# Swaps in a minibinder against a Pectobacteriaceae proteinase inhibitor

The target was a proteinase inhibitor from Pectobacteriaceae.

Target sequence: MKQLIIATLLSALSGGCMASSLRLPSAAELSGQWVLSGAEQHCDIRLNTDVLDGTTWKLAGDTACLQKLLPEAPVGWRPTPDGLTLTQADGSAVAFFSRNRDRYEHKLVDGSVRTLKKKA

Starting binder, 87 residues: SELRELLEKAAILYAEGLKGGPESSRYQNKARELAKKDPNFIDMFVEVMESAEGATVSEEEKREIGKLYAKGTLVEFYVYFAALLLQ

Computed backbone of the complex, before any changes:
């Protein structure tokens, strides 16, 4: 009896009426100060909640630093199903980062890795 | 079709851990352009999602799919689900 009630309440409280696989972390949850790392370099970036375009939010950071680690310096970002994407102004992807515990990883074609980690 | 080929190439790269490389980005960007003009893309997406999850897409999910399609972000979800099927 208690387990039936608890299971029903937990199901109702989980918000399971929407597909969890189509849900993304909110921009507020992911926003803040982050560090992009790779090749023994570190770039500070800010993931802002200011809208850039549609579901894409503004990113701030040192362009010269970012261009050392990525093919282009991103100006935007958005959450993705398993991570987050840094974008150009038109929403085109610069780099996808897959979530791995407390960090997000982008693997280049040559196997080298770029890491995004939120500052504590 | 060209859209399907681009999505399959992106999914293979995703499953190999190369999701964010220049090749994957090019395939997904081109696929996004083609998907805007393809009347069958939403049906293709429903098929890959149902296959990956093993369940029928609900009416609430169909509404959410429409929102993602309108925003141009559905391709990233497609590639995610397609890669799960390759694993």
């Amino acid at each position: 009896m208690k387990q039936l009630i608890i299971a029903t309440l937990l199901s109702a409280l989980s918000g399971g009426c929407m597909a969890s696989s189509l849900r993304l972390p909110s921009a507020a949850e992911l926003s803040g100060q982050w560090v992009l790392s790779g090749a023994e370099q570190h770039c500070d970036i800010r993931l802002n909640t200011d809208v850039l375009d549609g579901t894409t939010w503004k990113l701030a950071g040192d362009t010269a630093c970012l261009q050392k680690l990525l093919p282009e310096a991103p100006v935007g970002w958005r959450p993705t199903p398993d991570g987050l994407t840094l974008t150009q102004a038109d929403g085109s992807a610069v780099a996808f980062f897959s979530r791995n515990r407390d960090r997000y990883e982008h693997k280049l074609v040559d196997g080298s890795v770029r890491t995004l980690k939120k500052k504590a | 079709s060209e859209l399907r080929e681009l999505l399959e190439k992106a999914a293979i790269l995703y499953a190999e851990g190369l999701k964010g490389g220049p090749e994957s980005s090019r395939y997904q960007n081109k696929a996004r352009e083609l998907a805007k003009k393809d009347p069958n893309f939403i049906d293709m997406f429903v098929e890959v999602m149902e296959s990956a999850e093993g369940a029928t897409v609900s009416e609430e999910e169909k509404r959410e799919i429409g929102k993602l399609y309108a925003k141009g972000t559905l391709v990233e979800f497609y590639v995610y689900f397609a890669a799960l099927l390759l694993q």

All structures and binding outcomes described here were computed, and none was measured in an assay.

## 1. F77L and Y80A

In the model, F77L and Y80A rendered the binder less sticky toward the target than the starting design, which served as the template. Both swaps removed aromatic rings from binder helix 5. Neither design settled into a reliable pose, so no particular contact or swap could be blamed. The candidate was set aside.

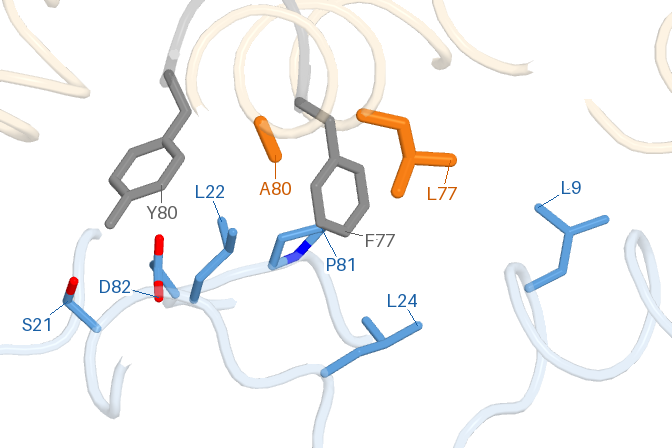
Binder swaps F77L and Y80A, with old side chains in gray, new ones in orange, and target residues including L22, L24 and P81 in blue. Throughout, dashed lines are the polar contacts of just the one model drawn; the text goes by what most predictions agree on, which may be fewer bonds.

## 2. E60V

The binder with E60V was expected to bind as avidly as the template. Trading a carboxylate for a small branched hydrocarbon in helix 4 left the pose unresolved, with no sign that this charge mattered. The template kept E60.

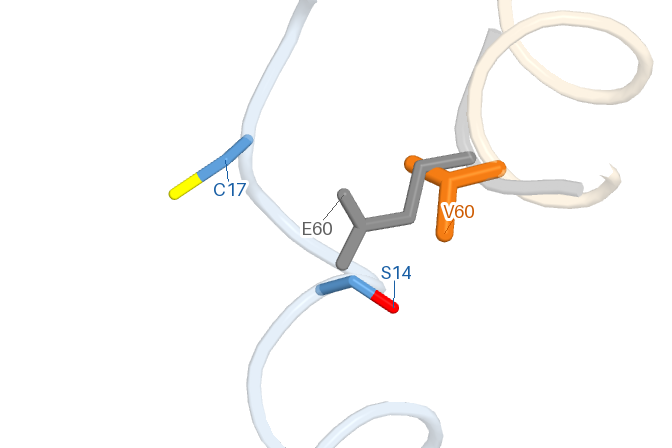
E60V with target S14 and C17, the old binder superimposed on the new pose.

## 3. K71A and F81S

With K71A and F81S, the modelled binder appeared to bind less tightly. Helix 5 gave up both a positive charge and an aromatic ring. Either loss could have been responsible, and no dependable contacts were available to distinguish them. Neither swap was kept.

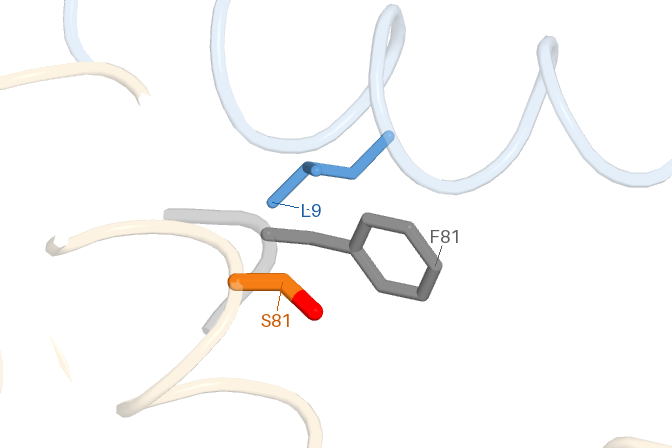
F81S with target L9, the old binder superimposed on the new pose.

## 4. L18V and F81H

L18V and F81H left the binder's predicted stickiness unchanged. The first shortened a loop side chain, and the second put a more polar ring in helix 5. The binder's placement remained uncertain, and the template stood.

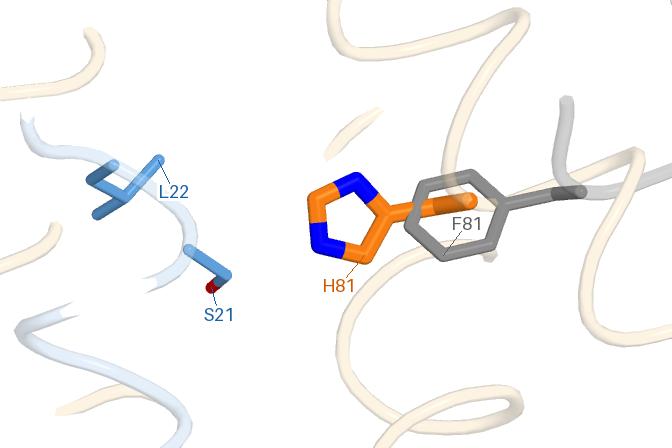
F81H with target S21 and L22.

## 5. K71H

The binder with K71H was predicted to bind about as avidly as the template. Whereas the helix 5 lysine could not be placed against the target, the histidine rested on target loop residues G54 and T55. That contact brought no clear advantage, and the swap was not retained.

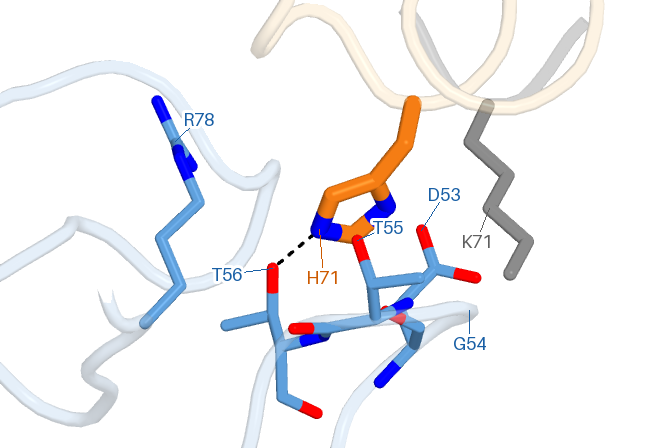
K71H with target D53, G54, T55, T56 and R78.

## 6. F77R

With F77R, the binder appeared in the calculation to hold the target less tightly. A flexible, charged side chain replaced a hydrophobic ring in helix 5. Neither design gave a trustworthy pose, but the result suggested that arginine was a poor substitute for that nonpolar surface. Binder F77 stayed.

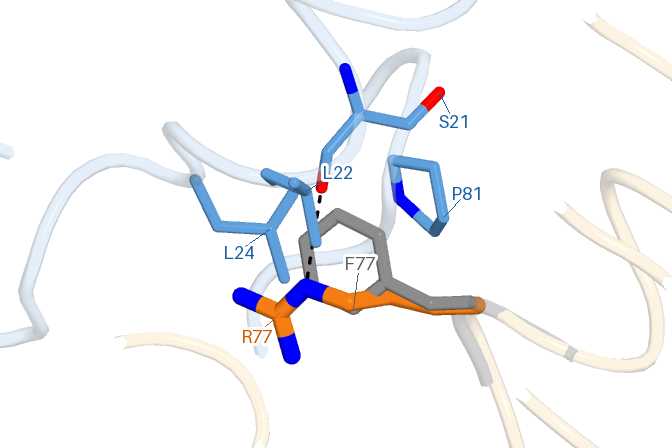
F77R with target S21, L22, L24 and P81, the old binder overlaid on the new pose.

## 7. E53Y

In the model, E53Y made the binder no more or less sticky. An aromatic ring in place of the helix 3 glutamate offered more surface for packing, yet the binder still found no definite position on the target. The swap was dropped.

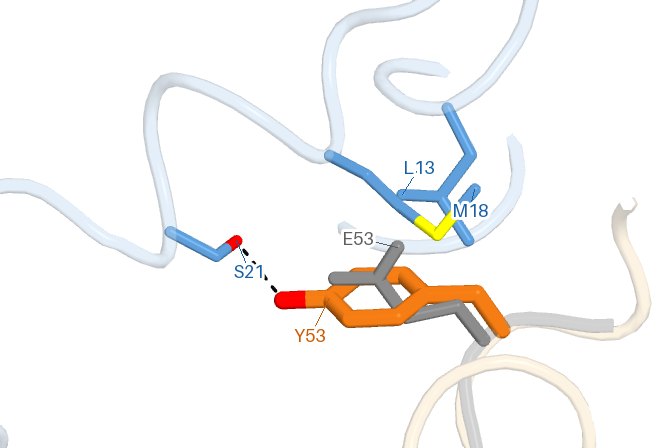
E53Y with target L13, M18 and S21, the old binder overlaid on the new pose.

## 8. E61F

The binder with E61F was expected to bind less avidly than the template. The swap put a bulky hydrophobe where helix 4 had carried an acid. With both poses in doubt, contacts could not explain the decline, and the glutamate remained.

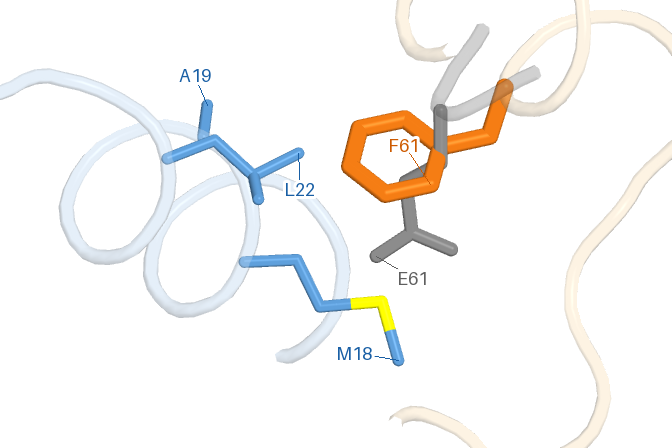
E61F with target M18, A19 and L22, the old binder aligned to the new pose.

## 9. Y80E and F81I

With Y80E and F81I, computed binding appeared less tight. Adjacent rings in helix 5 became an acid and a branched aliphatic group, and the pose stayed unsettled. As in the first candidate, removing binder Y80 accompanied a decline, but again a second swap obscured the cause. Both were discarded.

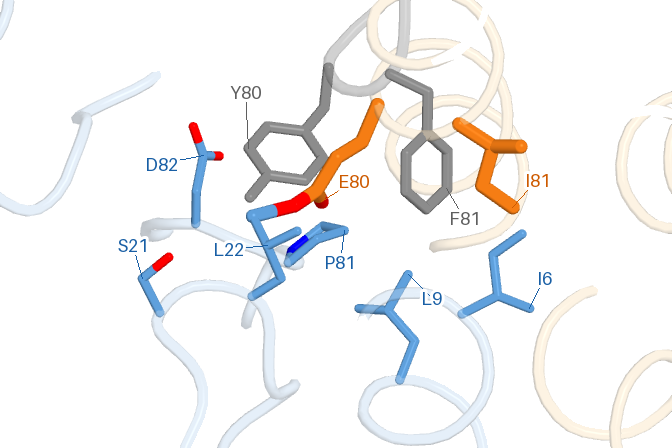
Y80E and F81I with target residues including I6, L9, P81 and D82.

## 10. F77S

F77S was predicted to render the binder less sticky toward the target. No reliable pose emerged before or after the swap. Since small, polar serine and large, charged arginine had both fared worse, this helix 5 position probably needed hydrophobic bulk, whether for the interface or for the binder's own fold. The template was unchanged.

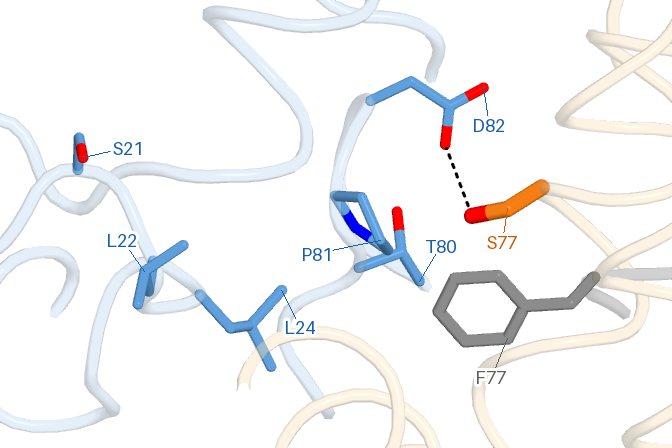
F77S with target residues including L22, L24, T80 and P81.

## 11. K19T and F81W

The binder with K19T and F81W was computed to bind less avidly than the template. One swap removed a positive charge from a loop, while the other enlarged a ring in helix 5. Their effects could not be separated, and neither design had a well-defined pose. The candidate went no further.

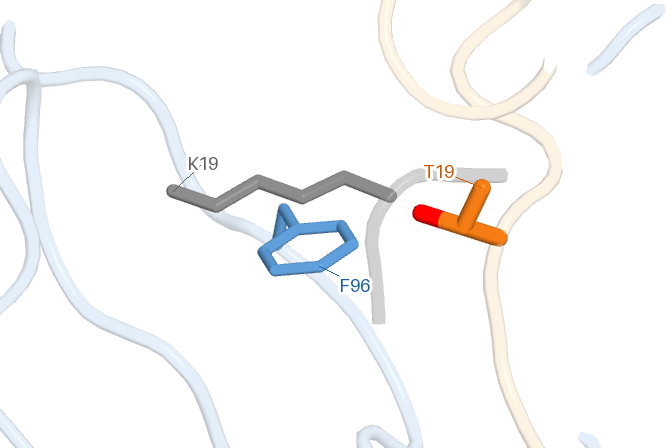
K19T with target F96, the old binder aligned to the new pose.

## 12. E76D

With E76D, the modelled binder appeared to bind more tightly. The glutamate version had lacked a dependable pose, but the aspartate formed a salt bridge from helix 5 to R78 on a target strand. Both acids carry the same charge, so the gain probably lay in geometry: aspartate is one methylene shorter and has less freedom to lose on pairing. This candidate became the template.

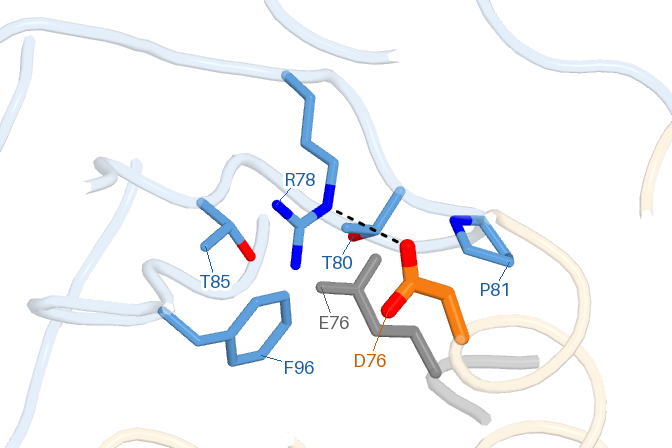
E76D with target R78, T80, P81, T85 and F96.

## 13. F45L

In the calculation, F45L made the binder less sticky than the new template. Binder F45, in helix 3, had lain against target L22, and with leucine there the pose became uncertain again. The ring may have supported that contact or the packing of the binder's helices. It was retained.

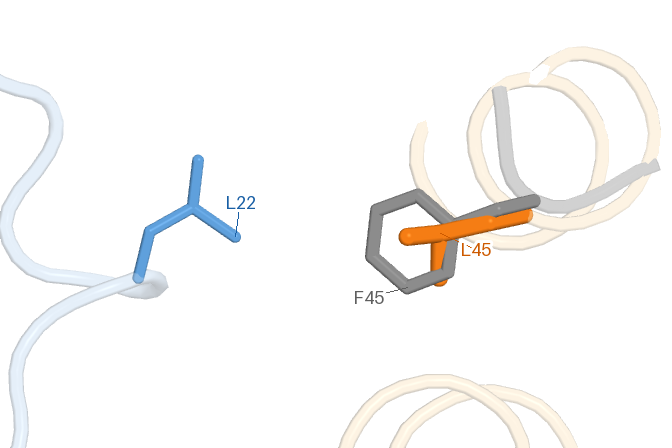
F45L with target L22, the candidate superimposed on the template's pose.

## 14. E64W

The binder with E64W was expected to bind less avidly than the template. The helix 4 glutamate had packed against target L22. Tryptophan preserved that packing and added a hydrogen bond to the same residue's backbone, so the contacts did not account for the loss. An extra interaction was no guarantee of a better candidate, and the swap was rejected.

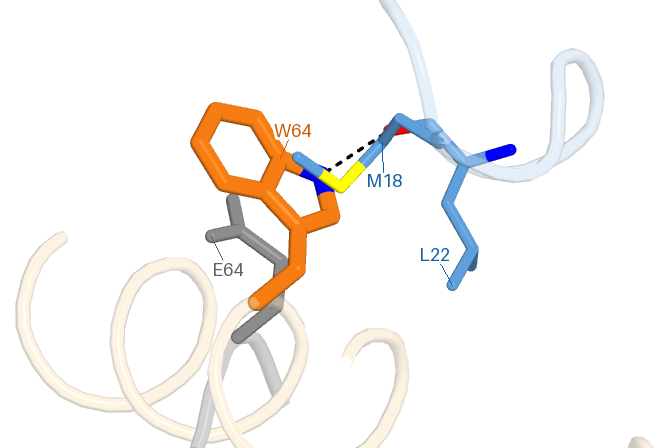
E64W with target M18 and L22.

## 15. S25L

With S25L, predicted binding appeared tighter. The helix 2 serine had only grazed target A93 and V94. Leucine also touched lightly but reached farther along the target strand, to A95 and F96, while binder T73 lost its packing on target T55. A larger nonpolar side chain plausibly suited this hydrophobic stretch better than a hydroxyl did. S25L joined E76D in the template.

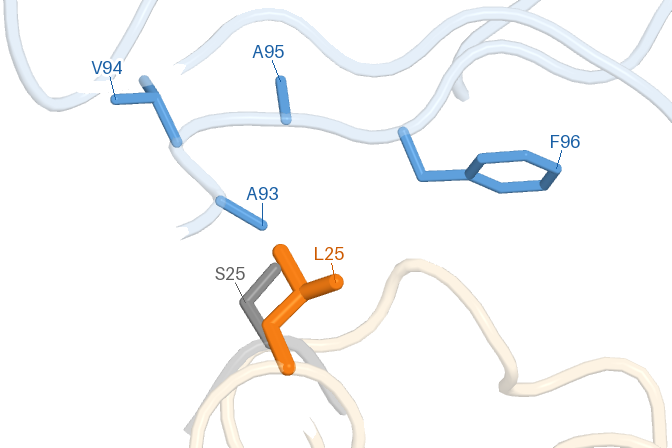
S25L with target A93, V94, A95 and F96.

## 16. A55V and E61I

A55V and E61I left the modelled binder about as sticky as before. The loop alanine had made no persistent contact, whereas valine packed against target M18. In helix 4, isoleucine merely brushed target A19 and L22, where the glutamate had packed. Target L22 also gained binder F81 as a partner and lost binder E64. These changes may have offset one another, and the pair was not adopted.

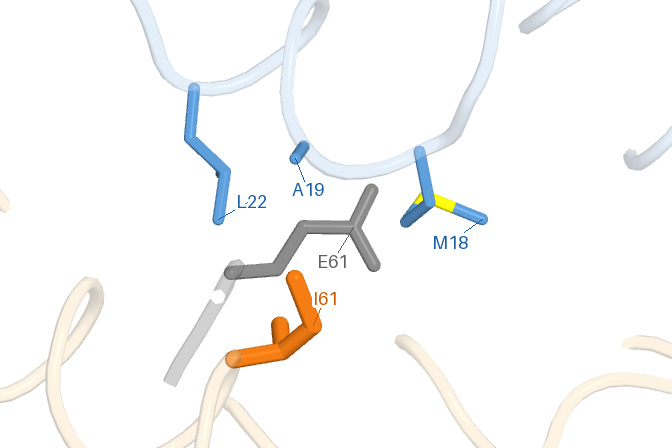
E61I with target M18, A19 and L22.

## 17. R32L

The binder with R32L was predicted to bind as avidly as the template. The helix 2 arginine had sat close to another positive charge, target R78. Leucine removed that apparent repulsion and skimmed target G91, and binder T73 regained its packing on target T55. Favorable as this looked, it yielded no clear gain, and the template stood.

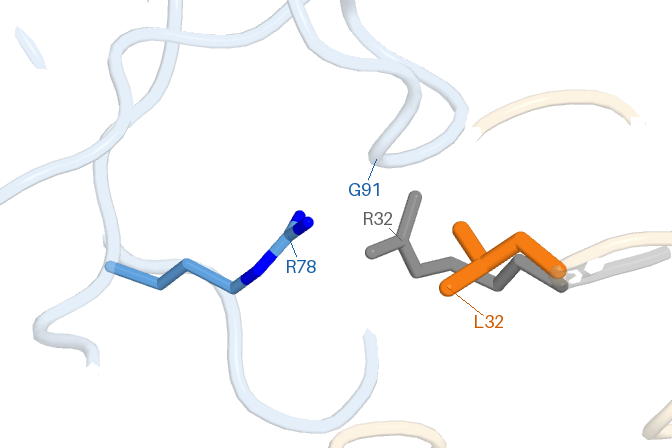
R32L with target R78 and G91.

## 18. E53M and F77Y

With E53M and F77Y, the binder appeared in the model to bind far less tightly. In helix 3, the glutamate's glancing contact with target S21 gave way to methionine packing on target M18. In helix 5, tyrosine kept the phenylalanine's contacts with target L22, L24 and P81 and added a hydrogen bond to the L22 backbone. Binder E64 lost its packing on that leucine.

A hydroxyl may have been costly to bury in so nonpolar a patch, consistent with the other polar replacements of binder F77, but E53M could also have been responsible. Both swaps were discarded.

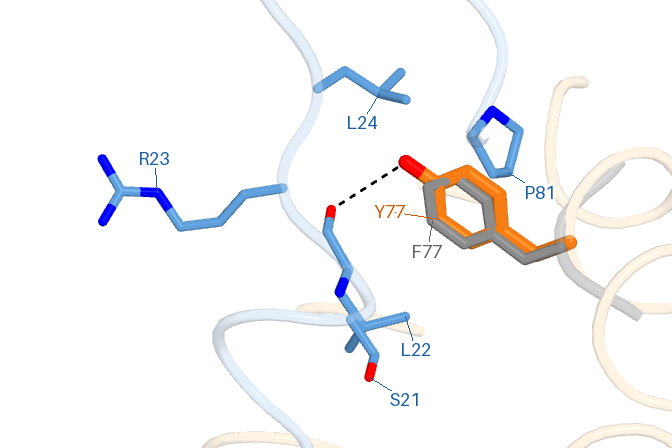
F77Y with target S21, L22, R23, L24 and P81.

## 19. R32L and A55V

Together, R32L and A55V were predicted to render the binder far stickier toward the target. Binder L32, in helix 2, packed against target G91, replacing the arginine's close approach to target R78. Loop position 55 of the binder made no lasting target contact as either alanine or valine.

The pose also shifted. Binder K36 gained a hydrogen bond to the backbone of target D90, binder Y69 settled on target T55, and binder M49 moved from target L22 to L9. Binder F45 and E61 left target L22 and A19, respectively.

R32L alone had been neutral on this template, as had A55V alongside E61I, so the gain seemed to depend on the combination. Valine may have acted through the shape of its loop, although the contacts did not establish how. Both swaps were kept.

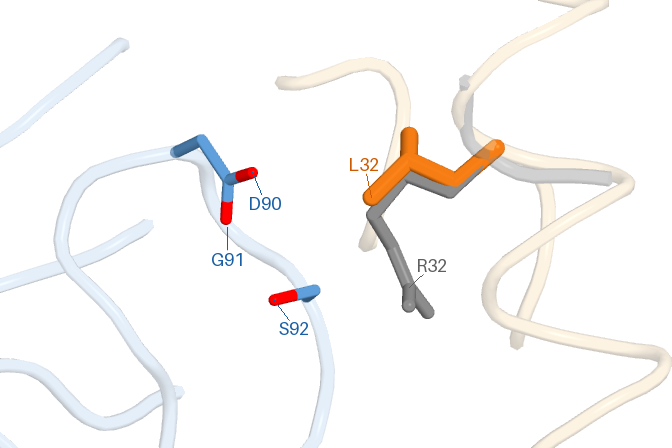
R32L with target D90, G91 and S92, the old binder superimposed on the new pose.

## The resulting binder and the target's preferences

The best design carried S25L, R32L, A55V and E76D. It had a confidently modelled interface and was predicted to bind far more tightly than the start.

Final sequence: SELRELLEKAAILYAEGLKGGPESLRYQNKALELAKKDPNFIDMFVEVMESAEGVTVSEEEKREIGKLYAKGTLVDFYVYFAALLLQ

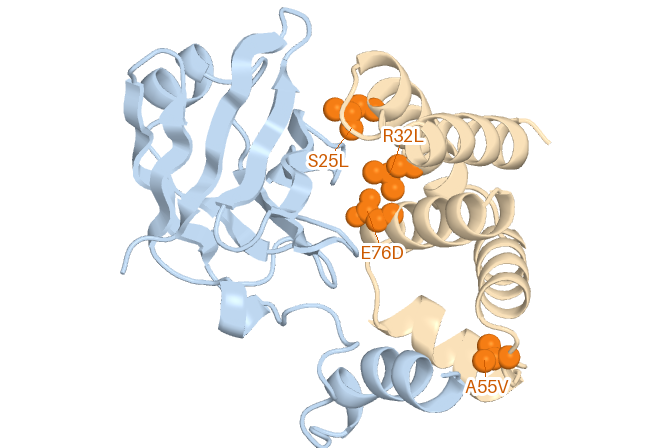
The whole final complex, with the target in pale blue, the binder in pale orange, and side chains that differ from the start as orange spheres.

The predictions favored a short acid beside a nonpolar ring on binder helix 5. D76 paired with target R78 and rested on target T80, while binder F77 covered target L24 and P81. Binder Y80 also lay against that proline. Every candidate that replaced either aromatic residue fared worse, although only position 77 was tested alone.

On helix 2, the predictions favored leucine at position 25 and, when accompanied by valine at 55, leucine at 32 against target G91. Polar neighbors engaged the target's main chain, with binder N29 bonding to target A93 and binder K36 to target D90.

Other contacts completed the modelled interface, though their individual worth was not established. Binder Y14 and K19 met target D82 through a hydrogen bond and a salt bridge, and binder Y69, A70 and T73 gathered around target T55. Along the target's N-terminal helix, L9 received the hydrophobic side chains of binder M49, I65 and Y69, while target I6 and L13 met binder E61 and E64.

The predictions disfavored arginine or serine at binder position 77, the longer acid at 76, leucine in place of F45, and the bulky aromatics tried at 61 and 64. Overall, they favored a well-placed salt bridge, intact aromatic packing and modest aliphatic additions judged in combination.